# An antibody Fv against a bacterial DUF952 protein

The starting design is an antibody Fv that sits against a bacterial DUF952 domain-containing protein, touching it with loops from both the heavy and light chains.

Target sequence: MIYHLIEKNIWKKVENEYRPESLDNEGFIHFSTEDQVDGTYQRFYINKDMYLLVIDESKLKAELKYEEADGMSFPHLYGPLNLDAVKEVQDYKYNG

Starting design: VH: QVQLQQWGAGLLKPSETLSLTCGVYGESYRLYSSSWVRQPPGKRLEWIGEIFIDGSTKYHPSLKSRVTISLDMSKNQFSLNLTSVTAADTAVYFCARGRSPYSPYFDPWGQGTLVTVSS VL: DIQMTQSPSFVSASVGDRVTITCRASQGSSFGPAWYQQKPGKAPKLVIYAIDKLQSGVPSRFSGSGSGTEFTLTISSLQPEDFATYYCQHFYGYPSFGQGTKLEIK

The two are predicted to dock like this:
Amino acid sequence: MIYHLIEKNIWKKVENEYRPESLDNEGFIHFSTEDQVDGTYQRFYINKDMYLLVIDESKLKAELKYEEADGMSFPHLYGPLNLDAVKEVQDYKYNG
Amino acid sequence: QVQLQQWGAGLLKPSETLSLTCGVYGESYRLYSSSWVRQPPGKRLEWIGEIFIDGSTKYHPSLKSRVTISLDMSKNQFSLNLTSVTAADTAVYFCARGRSPYSPYFDPWGQGTLVTVSS
Amino acid sequence: DIQMTQSPSFVSASVGDRVTITCRASQGSSFGPAWYQQKPGKAPKLVIYAIDKLQSGVPSRFSGSGSGTEFTLTISSLQPEDFATYYCQHFYGYPSFGQGTKLEIK
């Protein structure tokens, strides 16, 4: 499973597929492994209302690559997220 | 091989606006944040804020009401405006780049600009 | 608000000495700290990031360690170019820096 933090007000507007600005600006969507989720929240999303998307990698239509940054390997999806790969939408609660 | 160079006026009177610009040179990268950090004489480094490639910003809460960071992608430049300065704003101001898209470590840094606010 | 405390504030040491600098954060973070070296009139230079990872171009005599809220920078055998001020940096929502440790030649 891989994970994606998204602001609740943004997710509510997603309809057929998810195409964030990072696809245009960077060429891929940023994902997290389970142990990377809290760090991503701390880096980018402190004090924001977030859903946590739980993604079944086997159902992804676009190419998923694991790419290194700062000695860690991050999942990057090179194309839009097909919504049938979303297994769960959880409320994100940061416990730190 | 990315290098940062910064410029702007270094002597201000109280109530003026501090304005600094940082140019990004060398290999292009589009994934990293652009930050301003200051260091009052003899004191610790103090993060001011950052701007991301999508134009979103984060500012230190103590400065948020007075600070604006802006990005000009066509010139590979970003800027700092700090309004209503006082003597407490006297510091060396550095621009800095995020080392990676995810983590909050700074490499490289600009050369620094001493900004003095007269009494 | 995160407090970062470095100790000691000053170290007087000789070339070849082993030096350890400690940084304590008021709370933990998902990000390990960084350490920066700063010489007078110069910008900080990244030495260690993510607790113990050596920045490219930094000599292997520099090392980092720690967990939770207590972290160290170690220089195993001081060289003349290592005399500088060292700052730790923590991150929780935004970066916070320690007050610095000035390392002087004896």

Numbering runs sequentially along each chain. Binder residues are marked heavy or light, and all others belong to the target. All structures and binding effects are computed, not measured.

The Fv surrounds target Arg43, on a helix: heavy Glu50 forms a salt bridge with it, while heavy Phe52, heavy Pro104, light Phe31 and light Phe91 lie against it. Light CDR1 hydrogen-bonds to neighbouring Gln42, and heavy CDR3 reaches His30, His76 and the loop residue Asp70. Each design is made from, and compared with, the best so far, called the baseline.

## Heavy CDR3 and the CDR1 loops

Problem: What is the predicted binding consequence of heavy Arg30Asn + heavy Tyr102Leu?

Solution: Decline. Heavy Tyr102, in CDR3, hydrogen-bonds to target His30 and His76 and rests against His30 and Phe74. Leucine keeps Phe74 and the backbone bond to Arg43, and touches Thr40, but loses both histidines. Heavy position 30 makes no lasting contact either way, so the tyrosine's loss is the likelier cause, although the replacements are not separated.

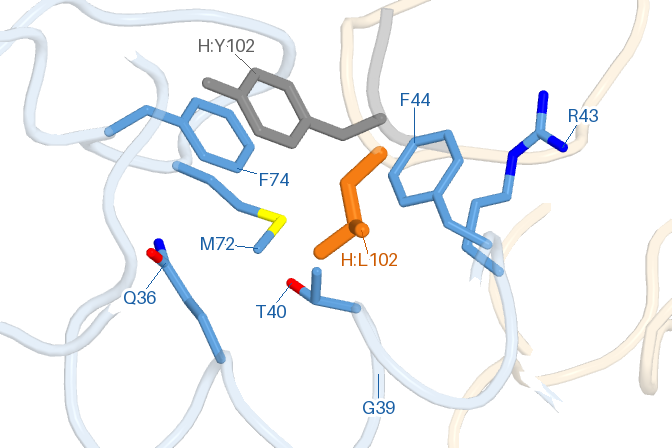
Heavy Tyr102Leu, with the old side chain gray, the new one orange, and target Gln36, Gly39, Thr40, Arg43, Phe44, Met72 and Phe74 blue. Each close-up shows one of several predicted models, with close polar atoms joined by dashes; the text counts only contacts that most of the models share.

Problem: Is light Phe31Ala worth pursuing for binding?

Solution: No, it is predicted to bind far worse. The phenyl ring in light CDR1 covers target Gly39 and Arg43; with alanine, no reliable placement emerges. A methyl group is probably too small to fill the space over a helix glycine.

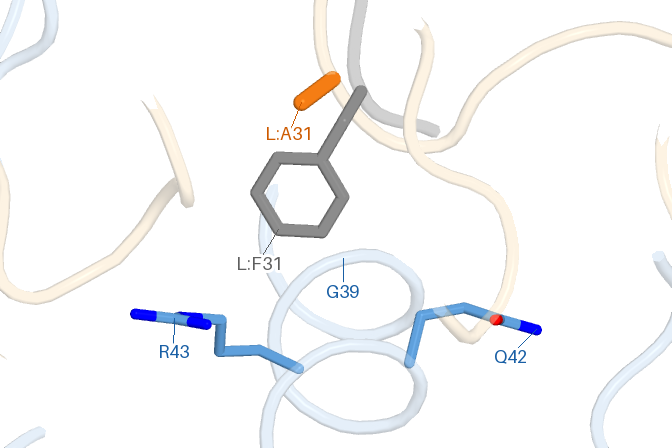
Light Phe31Ala beside target Gly39, Gln42 and Arg43.

Problem: Is predicted binding preserved, improved or reduced following light Phe31Trp?

Solution: Improved. Tryptophan still covers target Gly39 and Arg43, reaches Met72 and hydrogen-bonds to the Gly39 backbone. Heavy Tyr102 also picks up Ala69. The indole's broader face and NH donor plausibly suit this exposed stretch of helix. Light Trp31 joins the baseline.

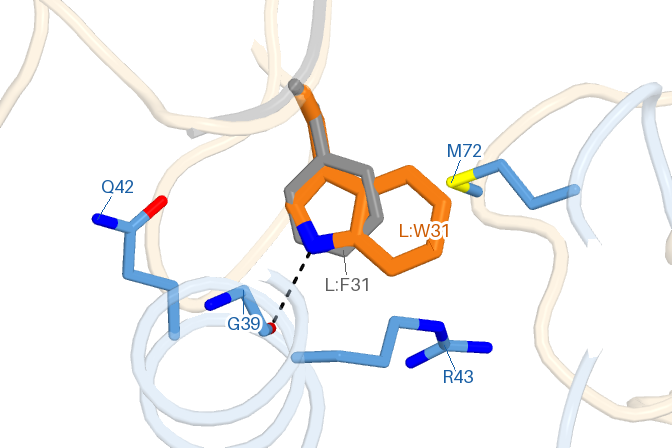
Light Phe31Trp with target Gly39, Gln42, Arg43 and Met72.

Problem: Briefly, what is the predicted binding consequence of heavy Ser100Lys?

Solution: Steep decline. Heavy Ser100, in CDR3, hydrogen-bonds to target Asp70, and the lysine design has no dependable modelled arrangement. Although lysine complements aspartate in charge, this site may have room only for a short side chain.

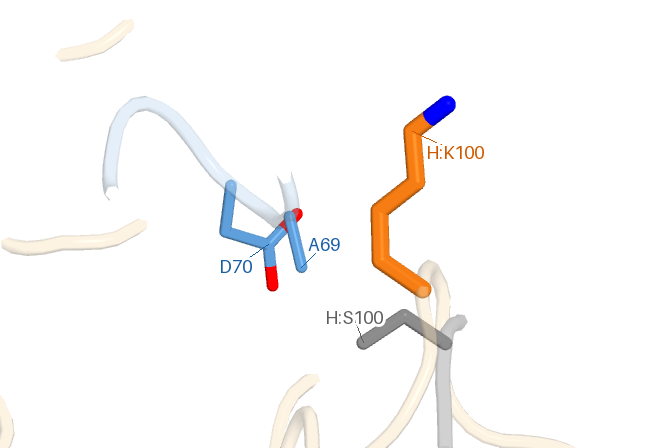
Heavy Ser100Lys near target Ala69 and Asp70.

## Around Arg43 and along heavy CDR2

Problem: Is light Phe91Leu worth pursuing for binding?

Solution: No, it is expected to bind worse. Both side chains at this CDR3 position touch target Arg43, but hydrogen bonds disappear between heavy Ser33 and Arg43 and between the light Ser30 side chain and Gln42. Heavy Tyr105 gains contact with Asp70. The flat ring may support the surrounding loops better than branched leucine does.

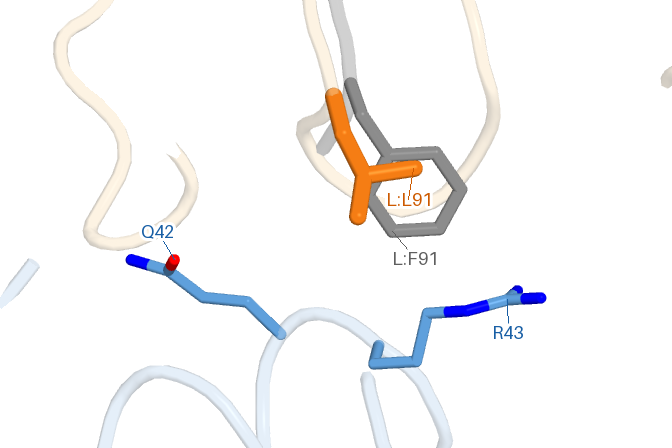
Light Phe91Leu beside target Gln42 and Arg43.

Problem: Is predicted binding preserved, improved or reduced following heavy Ile53Ser?

Solution: Preserved. Heavy Ile53, in CDR2, leans on target Glu26, which serine only grazes. This contact between a hydrocarbon and a charged residue apparently contributes little. The baseline keeps isoleucine.

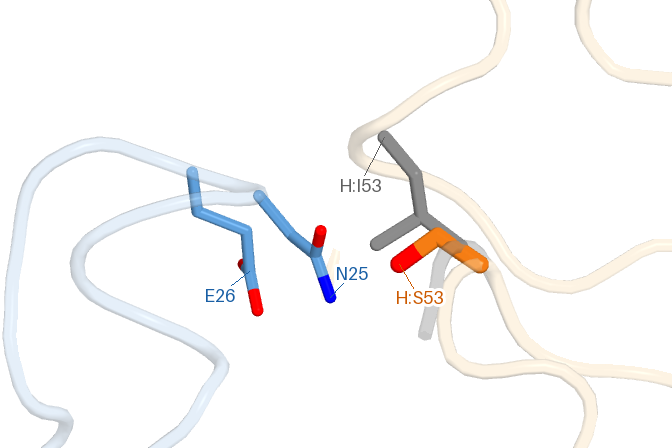
Heavy Ile53Ser with target Asn25 and Glu26.

Problem: What is the predicted binding consequence of heavy Asp54Pro?

Solution: Negligible. Heavy Asp54 lies near the similarly negative target Glu21, whereas proline has no persistent partner. The heavy Ser33 bond to Arg43 goes, as do the contacts of heavy Tyr102 with Ala69 and light Trp31 with Met72. These losses may offset any relief from repulsion. The baseline stands.

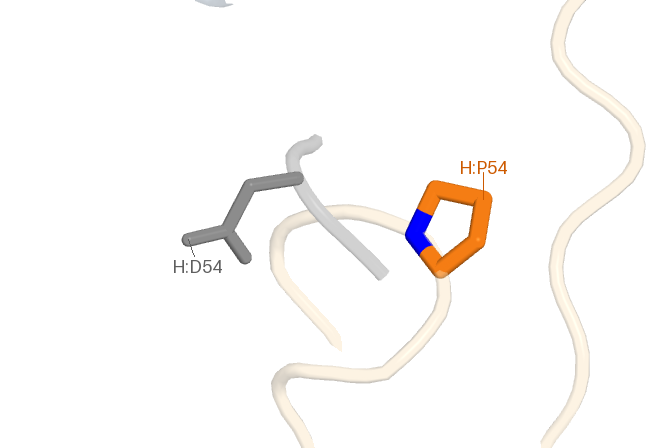
Heavy Asp54Pro, with the old binder laid onto the new pose and no target residue near enough to draw.

Problem: Is heavy Tyr102Phe worth pursuing for binding?

Solution: Not for binding, which is predicted to stay about the same. Removing the hydroxyl removes the hydrogen bonds to target His30 and His76. The ring stays against His30 and trades Ala69 and Phe74 for Phe44, while the backbone bond to Arg43 holds. This repacking, with a new contact between heavy Tyr105 and Asp70, may compensate. The baseline keeps tyrosine.

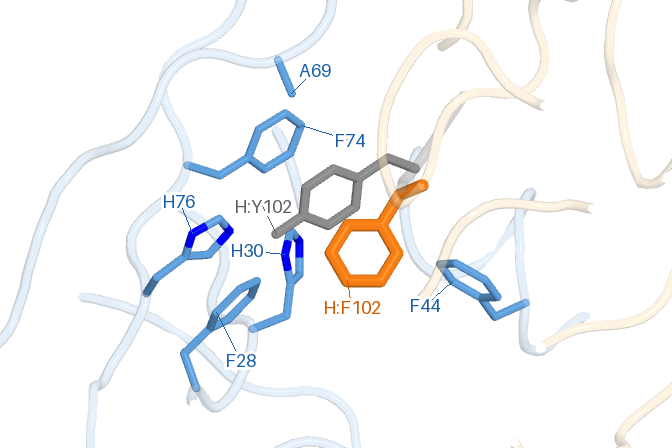
Heavy Tyr102Phe among target Phe28, His30, Phe44, Ala69, Phe74 and His76.

## The light-chain loops

Problem: Is predicted binding preserved, improved or reduced following light Ser29Ala + light Ser30Arg?

Solution: Greatly improved. Both CDR1 serines give up side-chain hydrogen bonds to target Gln42. Light Ala29 now rests against Gln42, while light Arg30 keeps its backbone bond there, stretches over Asp38 and Gly39, and hydrogen-bonds to the Asp35 backbone.

Light Trp31 exchanges its bond to Gly39 for one from its own backbone to Gln42 and adds contact with Thr40. Heavy Tyr105 meets Asp70, while heavy Ser33 and heavy Ser103 lose their bonds to Arg43 and Asp70, respectively. Arginine's length and positive charge plausibly suit this acidic end of the helix, but neither replacement can be credited alone. Both join the baseline.

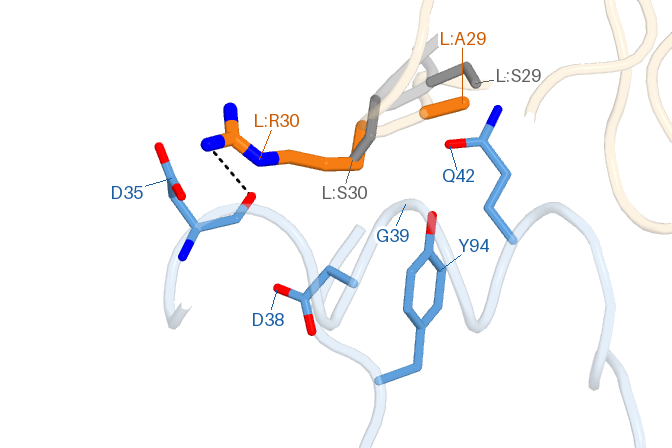
Light Ser29Ala + light Ser30Arg with target Asp35, Asp38, Gly39, Gln42 and Tyr94.

Problem: Briefly, what is the predicted binding consequence of light Lys53Thr + light Tyr92Lys?

Solution: Sharp decline. In the baseline, light Lys53 in CDR2 touches target Asp70 and Gly71, and light Tyr92 in CDR3 lies against Ile46 and Tyr94. The new design cannot be placed with confidence. Losing a positive charge by the acidic loop, putting one against a hydrophobic patch, or both could be responsible.

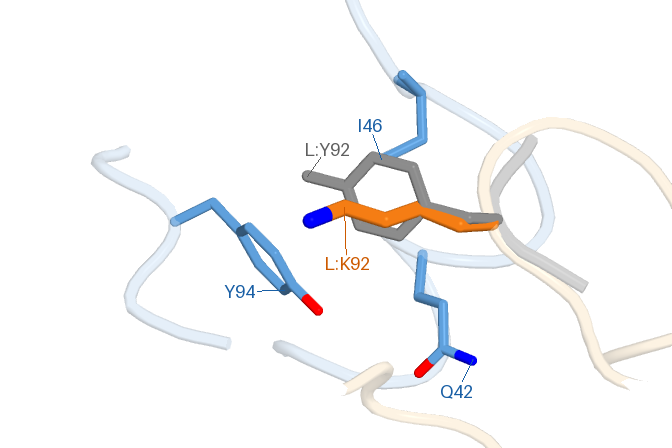
Light Tyr92Lys, laid onto the earlier design's pose, with target Gln42, Ile46 and Tyr94.

## Between the Arg43 helix and the Asp70 loop

Problem: Is heavy Phe52His + heavy Tyr105Asn worth pursuing for binding?

Solution: No, modelled binding is far worse. Heavy Phe52 in CDR2 touches target Arg43 and Phe44, but histidine retains only Phe44. In CDR3, heavy Asn105 loses the tyrosine's contact with Asp70. Gln42 loses its contact with light Ala29 and its bonds to the backbones of light Trp31 and light Phe91, though it gains light Tyr92. The heavy Ser33 and heavy Ser103 bonds return. Smaller, more polar side chains probably loosen the fit, with each one's share unknown.

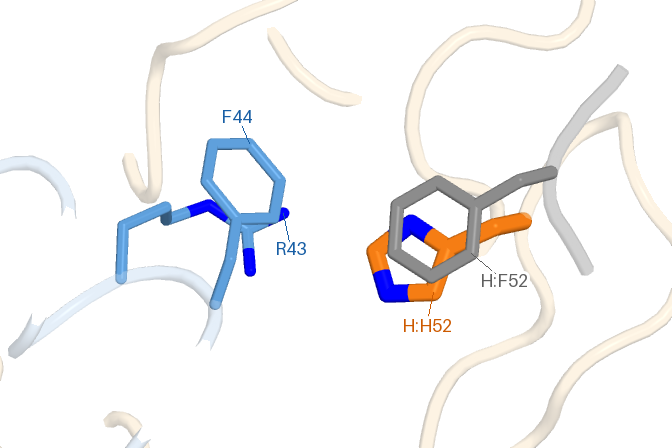
Heavy Phe52His beside target Arg43 and Phe44.

Problem: Is predicted binding preserved, improved or reduced following heavy Ser100Leu?

Solution: Greatly reduced. Leucine cannot reproduce serine's hydrogen bond to target Asp70, and no trustworthy complex results. Since lysine also fares badly, the position seems to need something both small and polar.

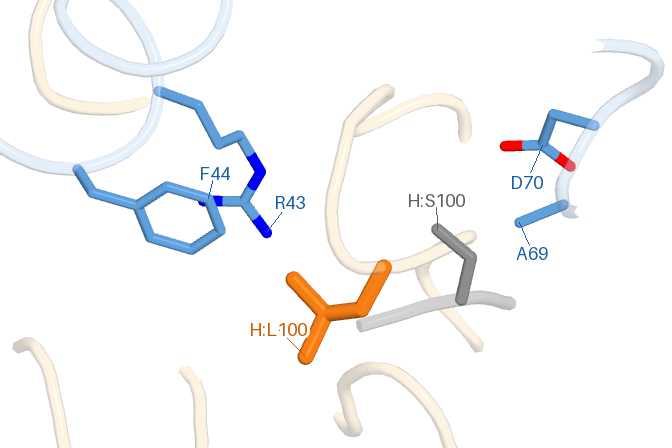
Heavy Ser100Leu with target Arg43, Phe44, Ala69 and Asp70.

Problem: What is the predicted binding consequence of light Tyr49Leu?

Solution: Decline. This framework position touches target Asp70 with either side chain, so the local contact does not explain the result. Elsewhere, heavy Ile53 leaves Glu26, and Gln42 gains light Tyr92 but loses light Ala29 and the light Trp31 backbone bond. The tyrosine may help set how the whole Fv sits.

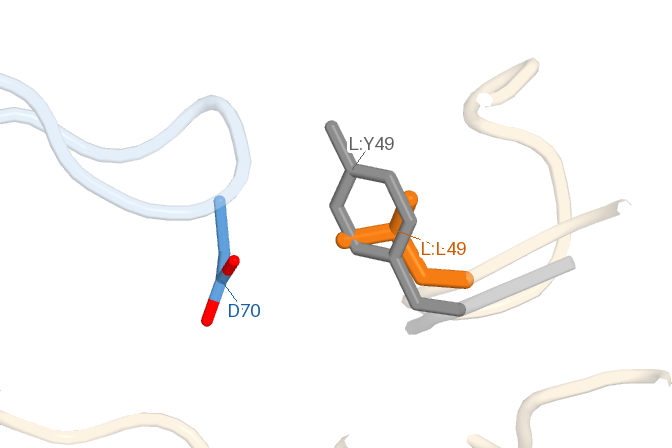
Light Tyr49Leu beside target Asp70.

Problem: Is light Lys53Gly + light Phe91Leu worth pursuing for binding?

Solution: No, it is predicted to bind much worse. Glycine gives up the lysine's contacts with target Asp70 and Gly71. Light Leu91 keeps Arg43 but loses both packing and a backbone bond with Gln42, which also loses light Ala29 and the light Trp31 backbone bond. Leucine alone is unfavourable on an earlier baseline, so it probably contributes here; glycine's share is uncertain.

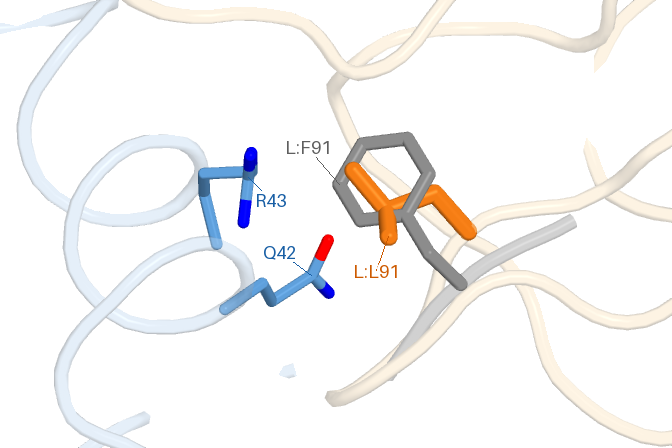
Light Phe91Leu with target Gln42 and Arg43.

Problem: On the current baseline, is predicted binding preserved, improved or reduced following heavy Tyr102Phe?

Solution: Greatly reduced. Again the bonds to target His30 and His76 vanish, and the ring trades Ala69 and Phe74 for Phe44. These local changes match the earlier, neutral case and do not explain the difference. One possibility is that heavy Tyr105 already touches Asp70 and offers no fresh compensation. A replacement tolerated on one baseline needs checking again on another.

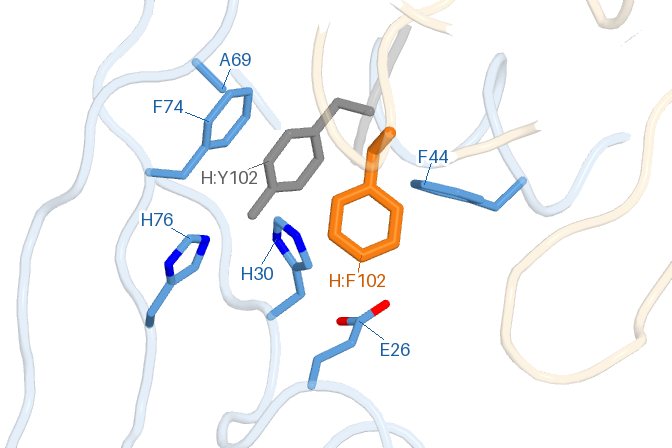
Heavy Tyr102Phe among target Glu26, His30, Phe44, Ala69, Phe74 and His76.

## The whole interface

The best design carries light Ser29Ala + light Ser30Arg + light Phe31Trp. It is predicted to bind far better than the start, with a confidently modelled interface.

Final design: VH: QVQLQQWGAGLLKPSETLSLTCGVYGESYRLYSSSWVRQPPGKRLEWIGEIFIDGSTKYHPSLKSRVTISLDMSKNQFSLNLTSVTAADTAVYFCARGRSPYSPYFDPWGQGTLVTVSS VL: DIQMTQSPSFVSASVGDRVTITCRASQGARWGPAWYQQKPGKAPKLVIYAIDKLQSGVPSRFSGSGSGTEFTLTISSLQPEDFATYYCQHFYGYPSFGQGTKLEIK

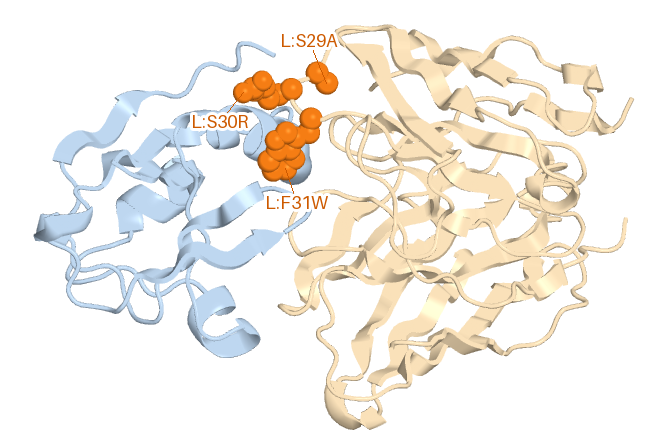
The final complex, with the target pale blue, the binder pale orange and side chains that differ from the start as orange spheres.

The predictions favor close coverage of the target helix from Asp35 to Phe44. That means a large aromatic at light 31, preferably tryptophan, and the pairing of small light Ala29 with long, positive light Arg30. Around Gln42 and Arg43, they favor keeping the ring of light Phe91, while the heavy Glu50 salt bridge persists untested. At Asp70 they favor small, polar heavy Ser100 and aromatic light Tyr49, and at the target histidines the hydroxyl-bearing ring of heavy Tyr102.

Paired replacements suggest, less directly, keeping positive light Lys53 and the aromatics at heavy 52, heavy 105 and light 92. Heavy 53 and 54 each tolerate the replacement tried. For predicted binding, the changes to avoid are adding bulk at heavy 100, shrinking the interface aromatics and removing the heavy Tyr102 hydroxyl from the final design.